# Reading an Antibody Interface on a Glutamate-Rich Helical Surface

How does an antibody hold a surface made largely of helix, where glutamates stand among small greasy patches and only a few positive charges? Aromatic side chains can cover the patches, but each glutamate also wants a hydrogen-bonding or positively charged partner. The target is the TfoX N-terminal domain-containing protein from Actinomycetes, and the binder is an antibody Fv. Every structure here is a prediction, and every verdict on binding is computed from such structures, not measured.

The target sequence: MDAAAFEDASRTLLKEHPGDERGRMLQSPGLKTSGAFYAFATGNDLVVKLPAARVVELIEAGTGRPCAPRAGRPMRQWVRLTPADAELRLAYPAEAREFVTGLAAW

The starting antibody: VH: QVQLVQSGAEVAKPGTSVKLSCKASGYTYTSLYMQWVKQRPGQGLEWIGTINAYYGLTGYAQKFQGKATLTADKSSKTVYMHLSSLASEDSAVYYCARGRYGSASQIAYWGQGTSVTVSS VL: DIVMTQSHLSMSTSLGDPVSITCKASQDIGDLLAWYQQKPGQSPRRLIYSADSRDIGVPDRFTGSGAGTDFTFTISSVQAEDLAVYYCQQHLSFPLTFGGGTKLEIK

Predicted starting complex, target first:
Amino acid sequence: MDAAAFEDASRTLLKEHPGDERGRMLQSPGLKTSGAFYAFATGNDLVVKLPAARVVELIEAGTGRPCAPRAGRPMRQWVRLTPADAELRLAYPAEAREFVTGLAAW
Amino acid sequence: QVQLVQSGAEVAKPGTSVKLSCKASGYTYTSLYMQWVKQRPGQGLEWIGTINAYYGLTGYAQKFQGKATLTADKSSKTVYMHLSSLASEDSAVYYCARGRYGSASQIAYWGQGTSVTVSS
Amino acid sequence: DIVMTQSHLSMSTSLGDPVSITCKASQDIGDLLAWYQQKPGQSPRRLIYSADSRDIGVPDRFTGSGAGTDFTFTISSVQAEDLAVYYCQQHLSFPLTFGGGTKLEIK
Repeated sequence: MDAAAFEDASRTLLKEHPGDERGRMLQSPGLKTSGAFYAFATGNDLVVKLPAARVVELIEAGTGRPCAPRAGRPMRQWVRLTPADAELRLAYPAEAREFVTGLAAW
Repeated sequence: QVQLVQSGAEVAKPGTSVKLSCKASGYTYTSLYMQWVKQRPGQGLEWIGTINAYYGLTGYAQKFQGKATLTADKSSKTVYMHLSSLASEDSAVYYCARGRYGSASQIAYWGQGTSVTVSS
Repeated sequence: DIVMTQSHLSMSTSLGDPVSITCKASQDIGDLLAWYQQKPGQSPRRLIYSADSRDIGVPDRFTGSGAGTDFTFTISSVQAEDLAVYYCQQHLSFPLTFGGGTKLEIK
């Protein structure tokens, strides 16, 4: 997923969630809700925050790859994805947003 | 493209139950919120509740607590709504619907509707 | 629950004329309001979300405006295919709630 594709997804998500913000995870553009990052783009990857069991499932299915910004410290709630189409490029950040907001408490 | 295909029309007697289904077809994403909406003949739209099959999350409007039960089968990408203790006011068209990318609060894509008729 | 009120049950207009449909929320919902079109015998179709954002493929003649509690949906030049019932719906919080609908009739 290139930077233009992430920007397109970001515009759609921010329109549907006006209280959300853009941000930067170091040099990577990202999306935040209530001050918490839930997605960012690095290289050609989409990186999203999801529950640990969901991250494991995506990695085991071959859909995602581990996110390990430091050697020997795997990130249990972050997964690297390369979504092939525009709907997936929206769906994974949206799932991540729901996780970060704790919507399940409703 | 993405379509929501609902089960066929139901005719049921008062006091019985029915189970309606809604299957996503075309491109599908497993972590989606599916909404259910009721429309009585000649009347408006009434939100029943929502389900996310992957996380096992459900939510209901208070009016439908105990009346409607939402379940899902992740492998078949199908959600179900069980309506219990059917009465004449349950005669309606029932829609499943989801957001453009399946978010919890959005309704964009609608199924074709399932007619339920409760008759004595 | 947030009550959505559409004060007109029906409206008549002529082809090519503008028409505006109003919706009022019982509390401040910011701009988190959607508009749906339901043609006879069909499922609803979302036209507008977040008060003023057109969904993909929605013609430019359909616009939405408003914030807080008062919202307006406008068709700038009514076409024959616009015969439908129009519903507003708040998407701020559960339970999601709809207005009672406004039927648009073409003279």

Numbering runs sequentially along each chain. H: and L: mark the antibody's heavy and light chains; residues without a prefix belong to the target.

## The heavy chain's second loop and its neighbors

What happens when a greasy residue at the edge of CDR-H2 becomes polar, as in H:L57N? In the starting design, H:L57 packs against A104. The mutant is computed to be favorable, and it becomes the current lead. H:N57 now hydrogen-bonds to the backbone of A104, and H:T30 gains a hydrogen bond to R54. An amide can probably use the exposed backbone in a way leucine cannot.

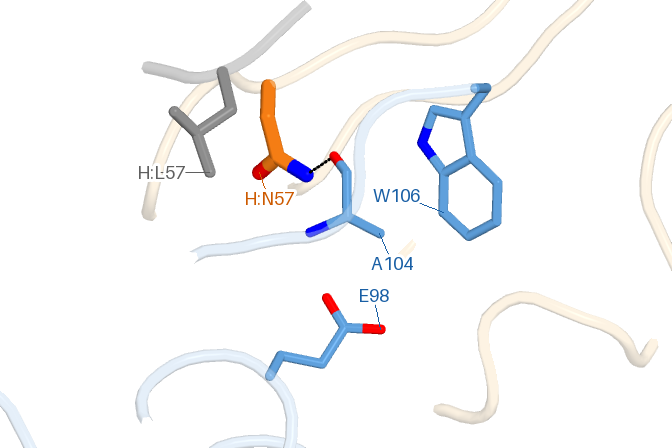
H:L57N with target residues E98, A104 and W106; the old side chain is gray, the new one orange and the target blue. The close-ups each come from a single predicted structure, whose polar contacts are dashed; some don't hold up in repeat predictions, and the text doesn't count them.

Can two first loops change at once, with H:S31M in CDR-H1 and L:D31Q in CDR-L1? H:S31 rests on E95, while L:D31 forms a salt bridge with K15. The pair is computed to be neutral, so the current lead stays. H:M31 finds no lasting contact and L:Q31 only grazes K15, but H:Y101, L:L32 and L:S50 pick up packing on A94, E16 and K15. Those gains may offset the losses; the two mutations cannot be judged separately.

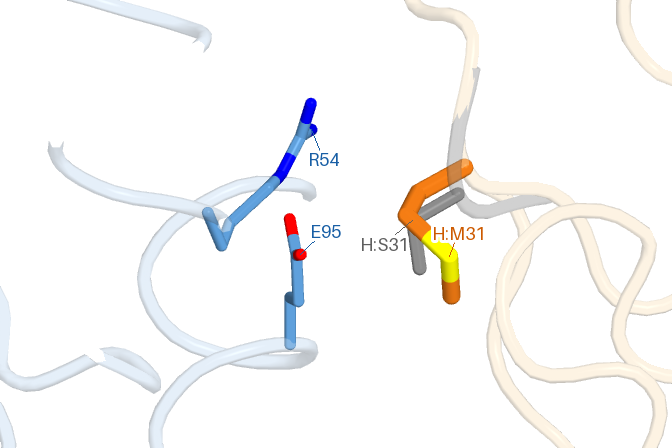
H:S31M, shown with target residues R54 and E95.

How much does one hydroxyl matter in H:Y55F? H:Y55, in CDR-H2, packs on P51, E95 and L103 and hydrogen-bonds to E95. This mutant is computed to be strongly unfavorable and is set aside. Its predicted pose is too uncertain to read contacts from. Phenylalanine keeps the ring but cannot make the hydrogen bond to E95, which is the likeliest reason.

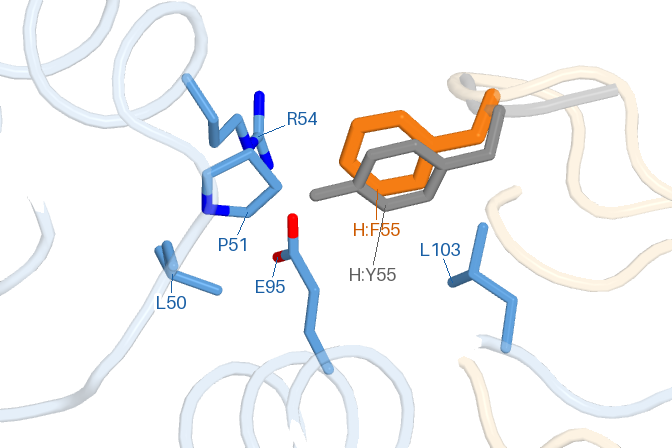
H:Y55F laid onto the earlier design's pose, with target residues L50, P51, R54, E95 and L103.

Does the light chain need its aromatic ring in CDR-L3, or will L:F94E do? L:F94 packs on W106, at the target's chain end. Computed to be neutral, the mutant does not replace the current lead. L:E94 has no stable contact, though H:Y101 now packs on A94 and L:L32 on E16. The W106 contact seems to add little to predicted binding.

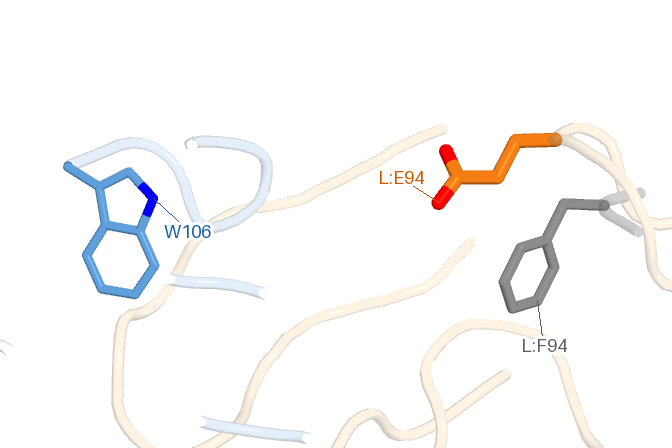
L:F94E, shown with target residue W106.

Could a smaller aromatic ring serve in CDR-H2, as in H:Y54H? H:Y54 packs on R54 and E57 and hydrogen-bonds to E57. The change is computed to be strongly unfavorable, and the current lead is kept. H:H54 still packs on R54 and still bonds to E57, but its packing on E57 is gone, as is the H:T30 bond to R54. New salt bridges, H:K74 to E57 and L:D52 to K15, do not rescue it. The smaller ring may cover less surface, yet the contacts do not fully explain so large a drop.

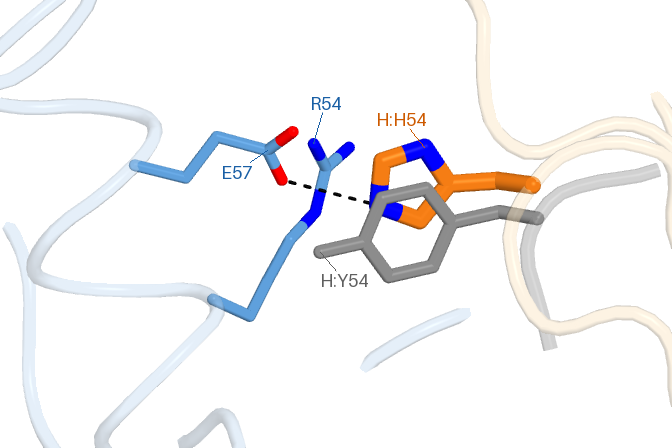
H:Y54H, shown with target residues R54 and E57.

## The heavy chain's first loop

What if H:S31, which packs on E95, takes on a large aromatic side chain through H:S31Y? The mutant is computed to be unfavorable and is not carried forward. H:Y31 packs on E95 and adds a hydrogen bond to E98. Meanwhile H:Y55 loses both its packing on E95 and its hydrogen bond there, and H:T30 lets go of R54. The new ring probably competes with H:Y55 for E95, so one gained bond costs several others.

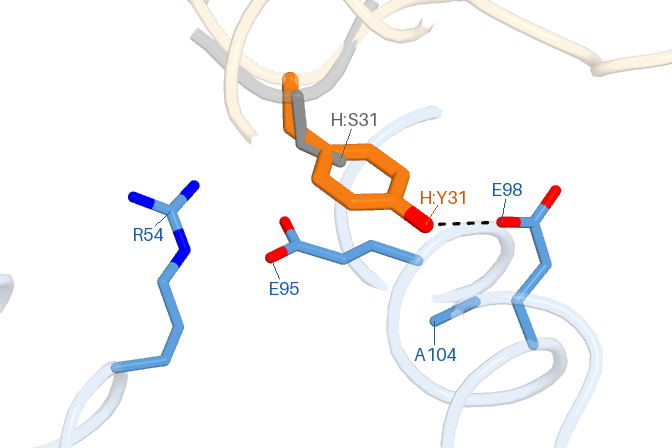
H:S31Y, shown with target residues R54, E95, E98 and A104.

Since E98 is acidic, would a positive charge suit it better, as in H:Y33K? H:Y33 packs on E98 and hydrogen-bonds to it. The answer is computed to be strongly unfavorable, and the current lead remains. H:K33 does form a salt bridge with E98, but the packing disappears, and H:Y29 loses its hydrogen bond to the backbone of A91. Charge alone seems a poor substitute for an aromatic ring that also bonds.

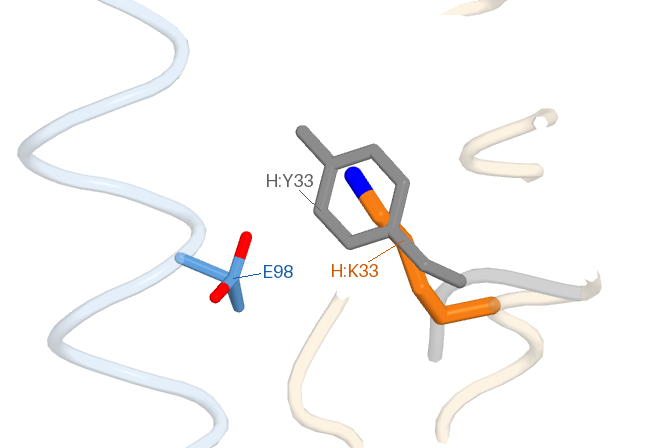
H:Y33K, with the old binder laid onto the new pose and target residue E98 drawn.

Can a purely greasy side chain replace the tyrosine at the start of this loop, in H:Y29I? H:Y29 packs on L88, A91 and Y92, and hydrogen-bonds to E95 and to the backbone of A91. This mutation is computed to be strongly unfavorable, so it goes no further. The predicted pose is too unsure to show what H:I29 touches. Isoleucine could still favor the greasy patch, but it has no hydroxyl for either hydrogen bond.

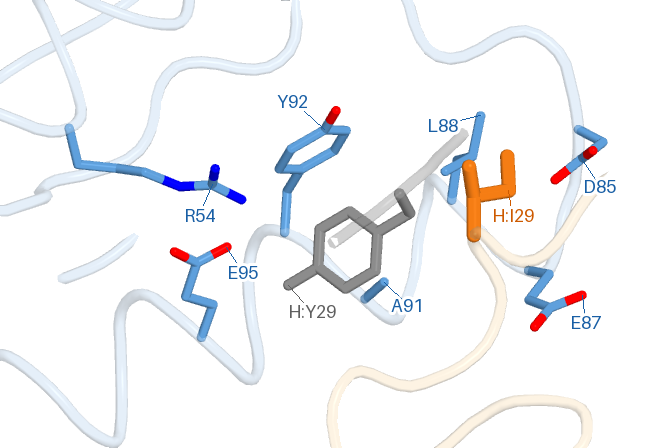
H:Y29I laid onto the earlier design's pose, with target residues R54, D85, E87, L88, A91, Y92 and E95.

## The heavy chain's third loop and the K15 corner

How much does the ring in the middle of CDR-H3 contribute, if H:Y101S removes it? H:Y101 packs on E16, E87 and L90. The loss is computed to be strongly unfavorable, and the current lead stands. No trustworthy pose emerges for H:S101. Serine is probably too small to span the surface that tyrosine covers.

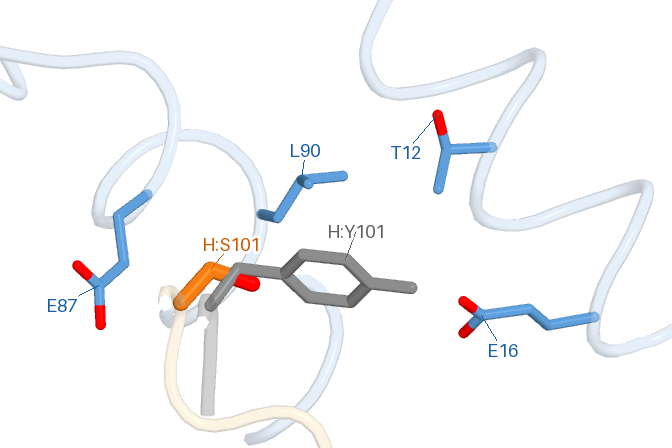
H:Y101S laid onto the earlier design's pose, with target residues T12, E16, E87 and L90.

Next door, does it matter which positive charge is present, as in H:R100K? H:R100 makes only slight contact with E87. The swap is computed to be neutral and is not adopted. H:K100 has no lasting contact with the target. With so little touching before or after, a small effect is unsurprising.

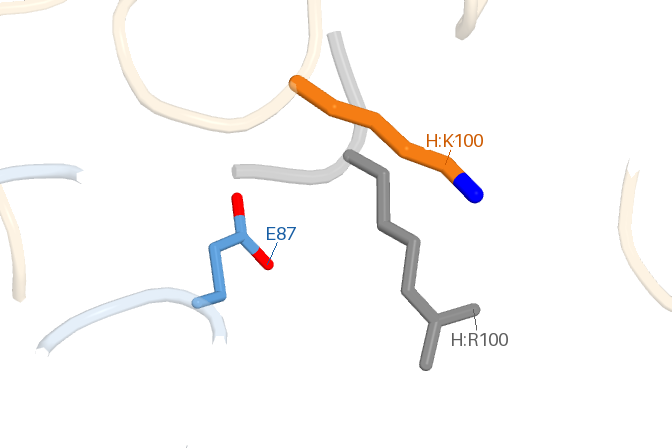
H:R100K, shown with target residue E87.

On the light chain, what does a slightly longer acid do in L:D31E? L:D31 forms a salt bridge with K15. The mutant is computed to be favorable and becomes the current lead, now carrying H:N57 and L:E31. L:E31 keeps the salt bridge and also packs on K15, while L:D52 gains a salt bridge to the same lysine. The extra length probably lets the acid keep its charge pairing and cover more of K15.

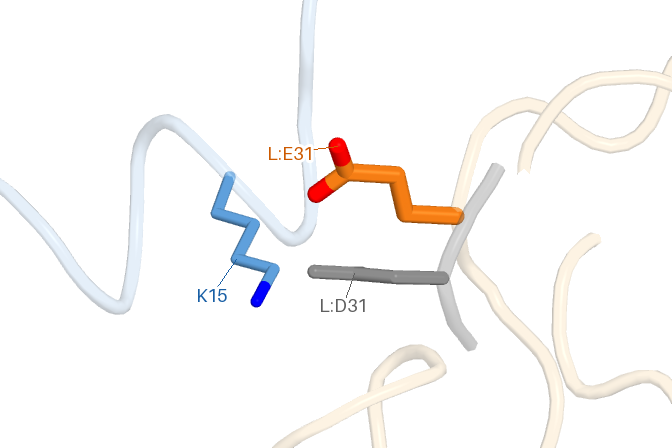
L:D31E, shown with target residue K15.

Would an aromatic ring do more than a charge at H:R100, as in H:R100Y? In this lead, H:R100 has a salt bridge with E16 and packs on E87 and L90. The exchange is computed to be neutral, and the lead is unchanged. H:Y100 packs on E87 alone, but H:Y55 reaches W106, H:Y101 packs on A94 and L:S50 hydrogen-bonds to E16. These new contacts may make up for the lost salt bridge.

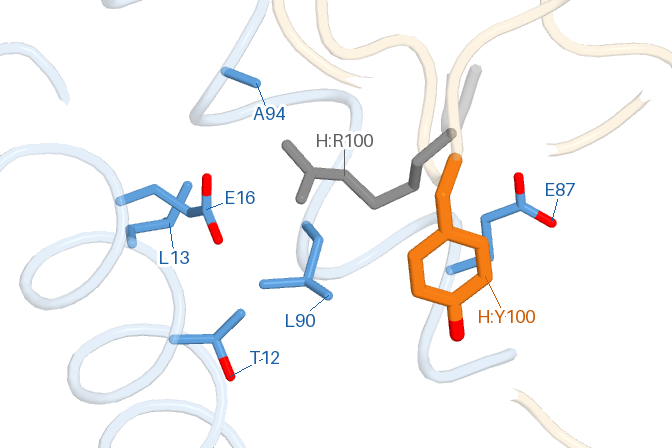
H:R100Y, shown with target residues T12, L13, E16, E87, L90 and A94.

Can K15 use yet another acid, supplied by L:S53D in CDR-L2? L:S53 barely reaches K15. The mutant is computed to be neutral and is left behind. L:D53 does form a salt bridge with K15. Because L:E31 and L:D52 already offer that lysine negative charge, another acid may be redundant.

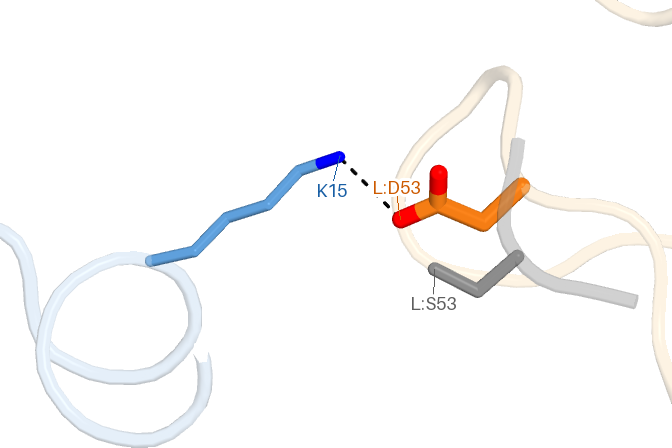
L:S53D, shown with target residue K15.

## The heavy loops together, and the light chain beside E16

What follows when H:Y33V and H:R98Y arrive together? H:Y33 packs on and hydrogen-bonds to E98, while H:R98, in CDR-H3, has a salt bridge with E87. The double mutant is computed to be strongly unfavorable and is dropped. Neither new residue keeps a stable contact, and H:Y29 loses both hydrogen bonds and its packing on Y92. Valine cannot hydrogen-bond through its side chain, which fits the earlier loss at H:Y33, but the pair does not show how much each mutation costs.

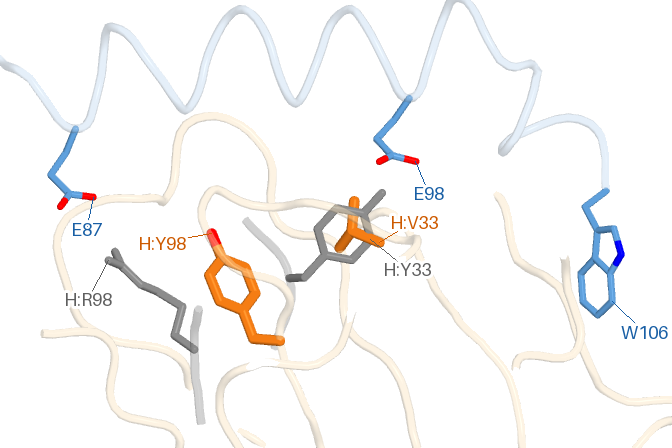
H:Y33V and H:R98Y, shown with target residues E87, E98 and W106.

Can CDR-H3 shed a large charged side chain while CDR-L1 gains a ring, through H:R100A and L:G30F? H:R100 has its salt bridge with E16 and packs on E87 and L90; L:G30 has no lasting contact. Together they are computed to be favorable, and both enter the current lead. H:A100 touches nothing steadily, but L:F30 packs on P18, as does L:L32, and H:S103 packs on and hydrogen-bonds to E16. H:R98 loses its salt bridge with E87. The new ring against proline is a plausible contributor, though the two mutations are not separated.

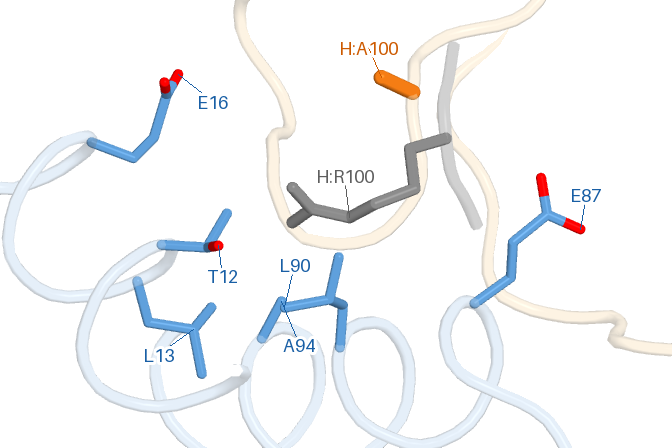
H:R100A, shown with target residues T12, L13, E16, E87, L90 and A94.

What does the histidine in CDR-L3 do, if L:H91A removes its ring? L:H91 hydrogen-bonds to E16. The mutant is computed to be unfavorable, so the lead holds. L:A91 makes no stable contact, and H:S103 also loses its packing and hydrogen bond at E16. Regained contacts, including H:R98 with E87, do not compensate. Alanine has no side-chain polar group to offer E16, which likely explains the loss.

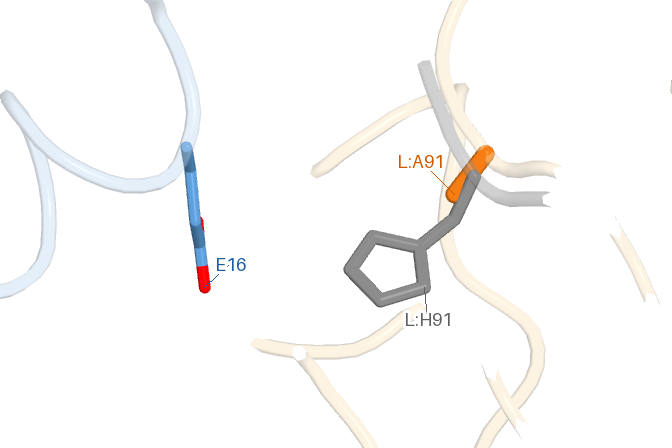
L:H91A, shown with target residue E16.

Would a full positive charge serve E16 better, with L:H91R paired with L:F30Y? L:H91 hydrogen-bonds to E16 and L:F30 packs on P18. The combination is computed to be unfavorable and is not kept. L:R91 forms a salt bridge with E16 and L:Y30 still packs on P18, but H:S103 again loses its E16 contacts. The larger arginine may displace H:S103, although the shared result leaves each mutation's part unknown.

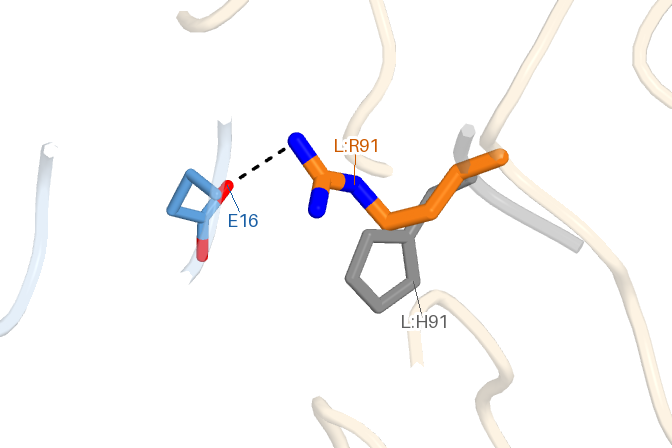
L:H91R, shown with target residue E16.

Finally, does a residue with no lasting target contact matter, as in H:M34I in CDR-H1? The mutant is computed to be neutral, and the current lead remains. H:I34 also makes no lasting contact. Nearby, H:Y101 trades E87 for L90 and A94, and H:S103 stops packing on E16. Swapping one greasy residue for another of similar size probably disturbs little.

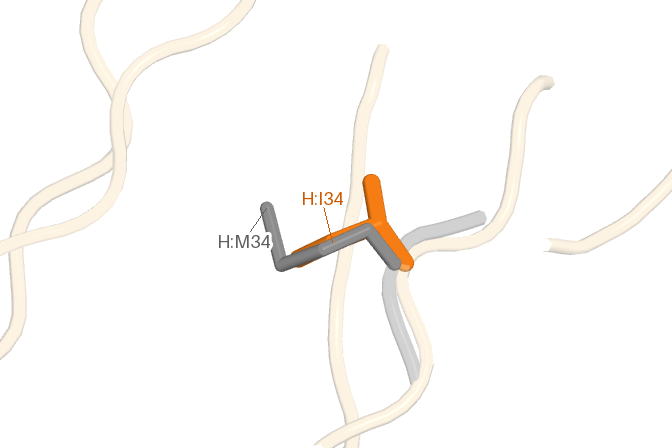
H:M34I, with no target residue close enough to be drawn.

The best design overall therefore carries H:L57N, H:R100A, L:G30F and L:D31E, and is computed to be strongly favorable against the start.

The final antibody: VH: QVQLVQSGAEVAKPGTSVKLSCKASGYTYTSLYMQWVKQRPGQGLEWIGTINAYYGNTGYAQKFQGKATLTADKSSKTVYMHLSSLASEDSAVYYCARGAYGSASQIAYWGQGTSVTVSS VL: DIVMTQSHLSMSTSLGDPVSITCKASQDIFELLAWYQQKPGQSPRRLIYSADSRDIGVPDRFTGSGAGTDFTFTISSVQAEDLAVYYCQQHLSFPLTFGGGTKLEIK

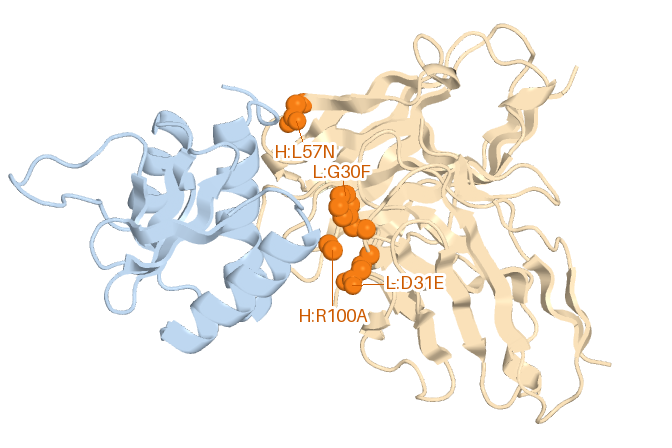
The whole final complex, with the target pale blue, the binder pale orange and the side chains that differ from the start as orange spheres.

## What this target wants from a binder

Which positions carry the interface? The predictions favor keeping tyrosine at H:29, H:33, H:54, H:55 and H:101. The first four pair ring packing with hydrogen bonds to glutamates, while H:Y101 mainly supplies packing. Every replacement tried at these positions is strongly unfavorable, though H:Y33V is seen only alongside H:R98Y.

Where does polarity or charge help? Asparagine at H:57 suits the backbone of A104, and glutamate at L:31 suits K15. Histidine at L:91 is favored beside E16: alanine there is unfavorable, and arginine is too, though only in company with L:F30Y. A ring at L:30 against P18 looks promising, but its benefit is never separated from that of H:R100A.

What should be avoided? The predictions advise against trading a working tyrosine for a lone charge or a smaller side chain, and against a bulky ring at H:31 that disturbs H:Y55. Piling more acids around K15 offers no clear gain. H:100 is tolerant, with lysine and tyrosine both neutral there, so effort is better spent elsewhere.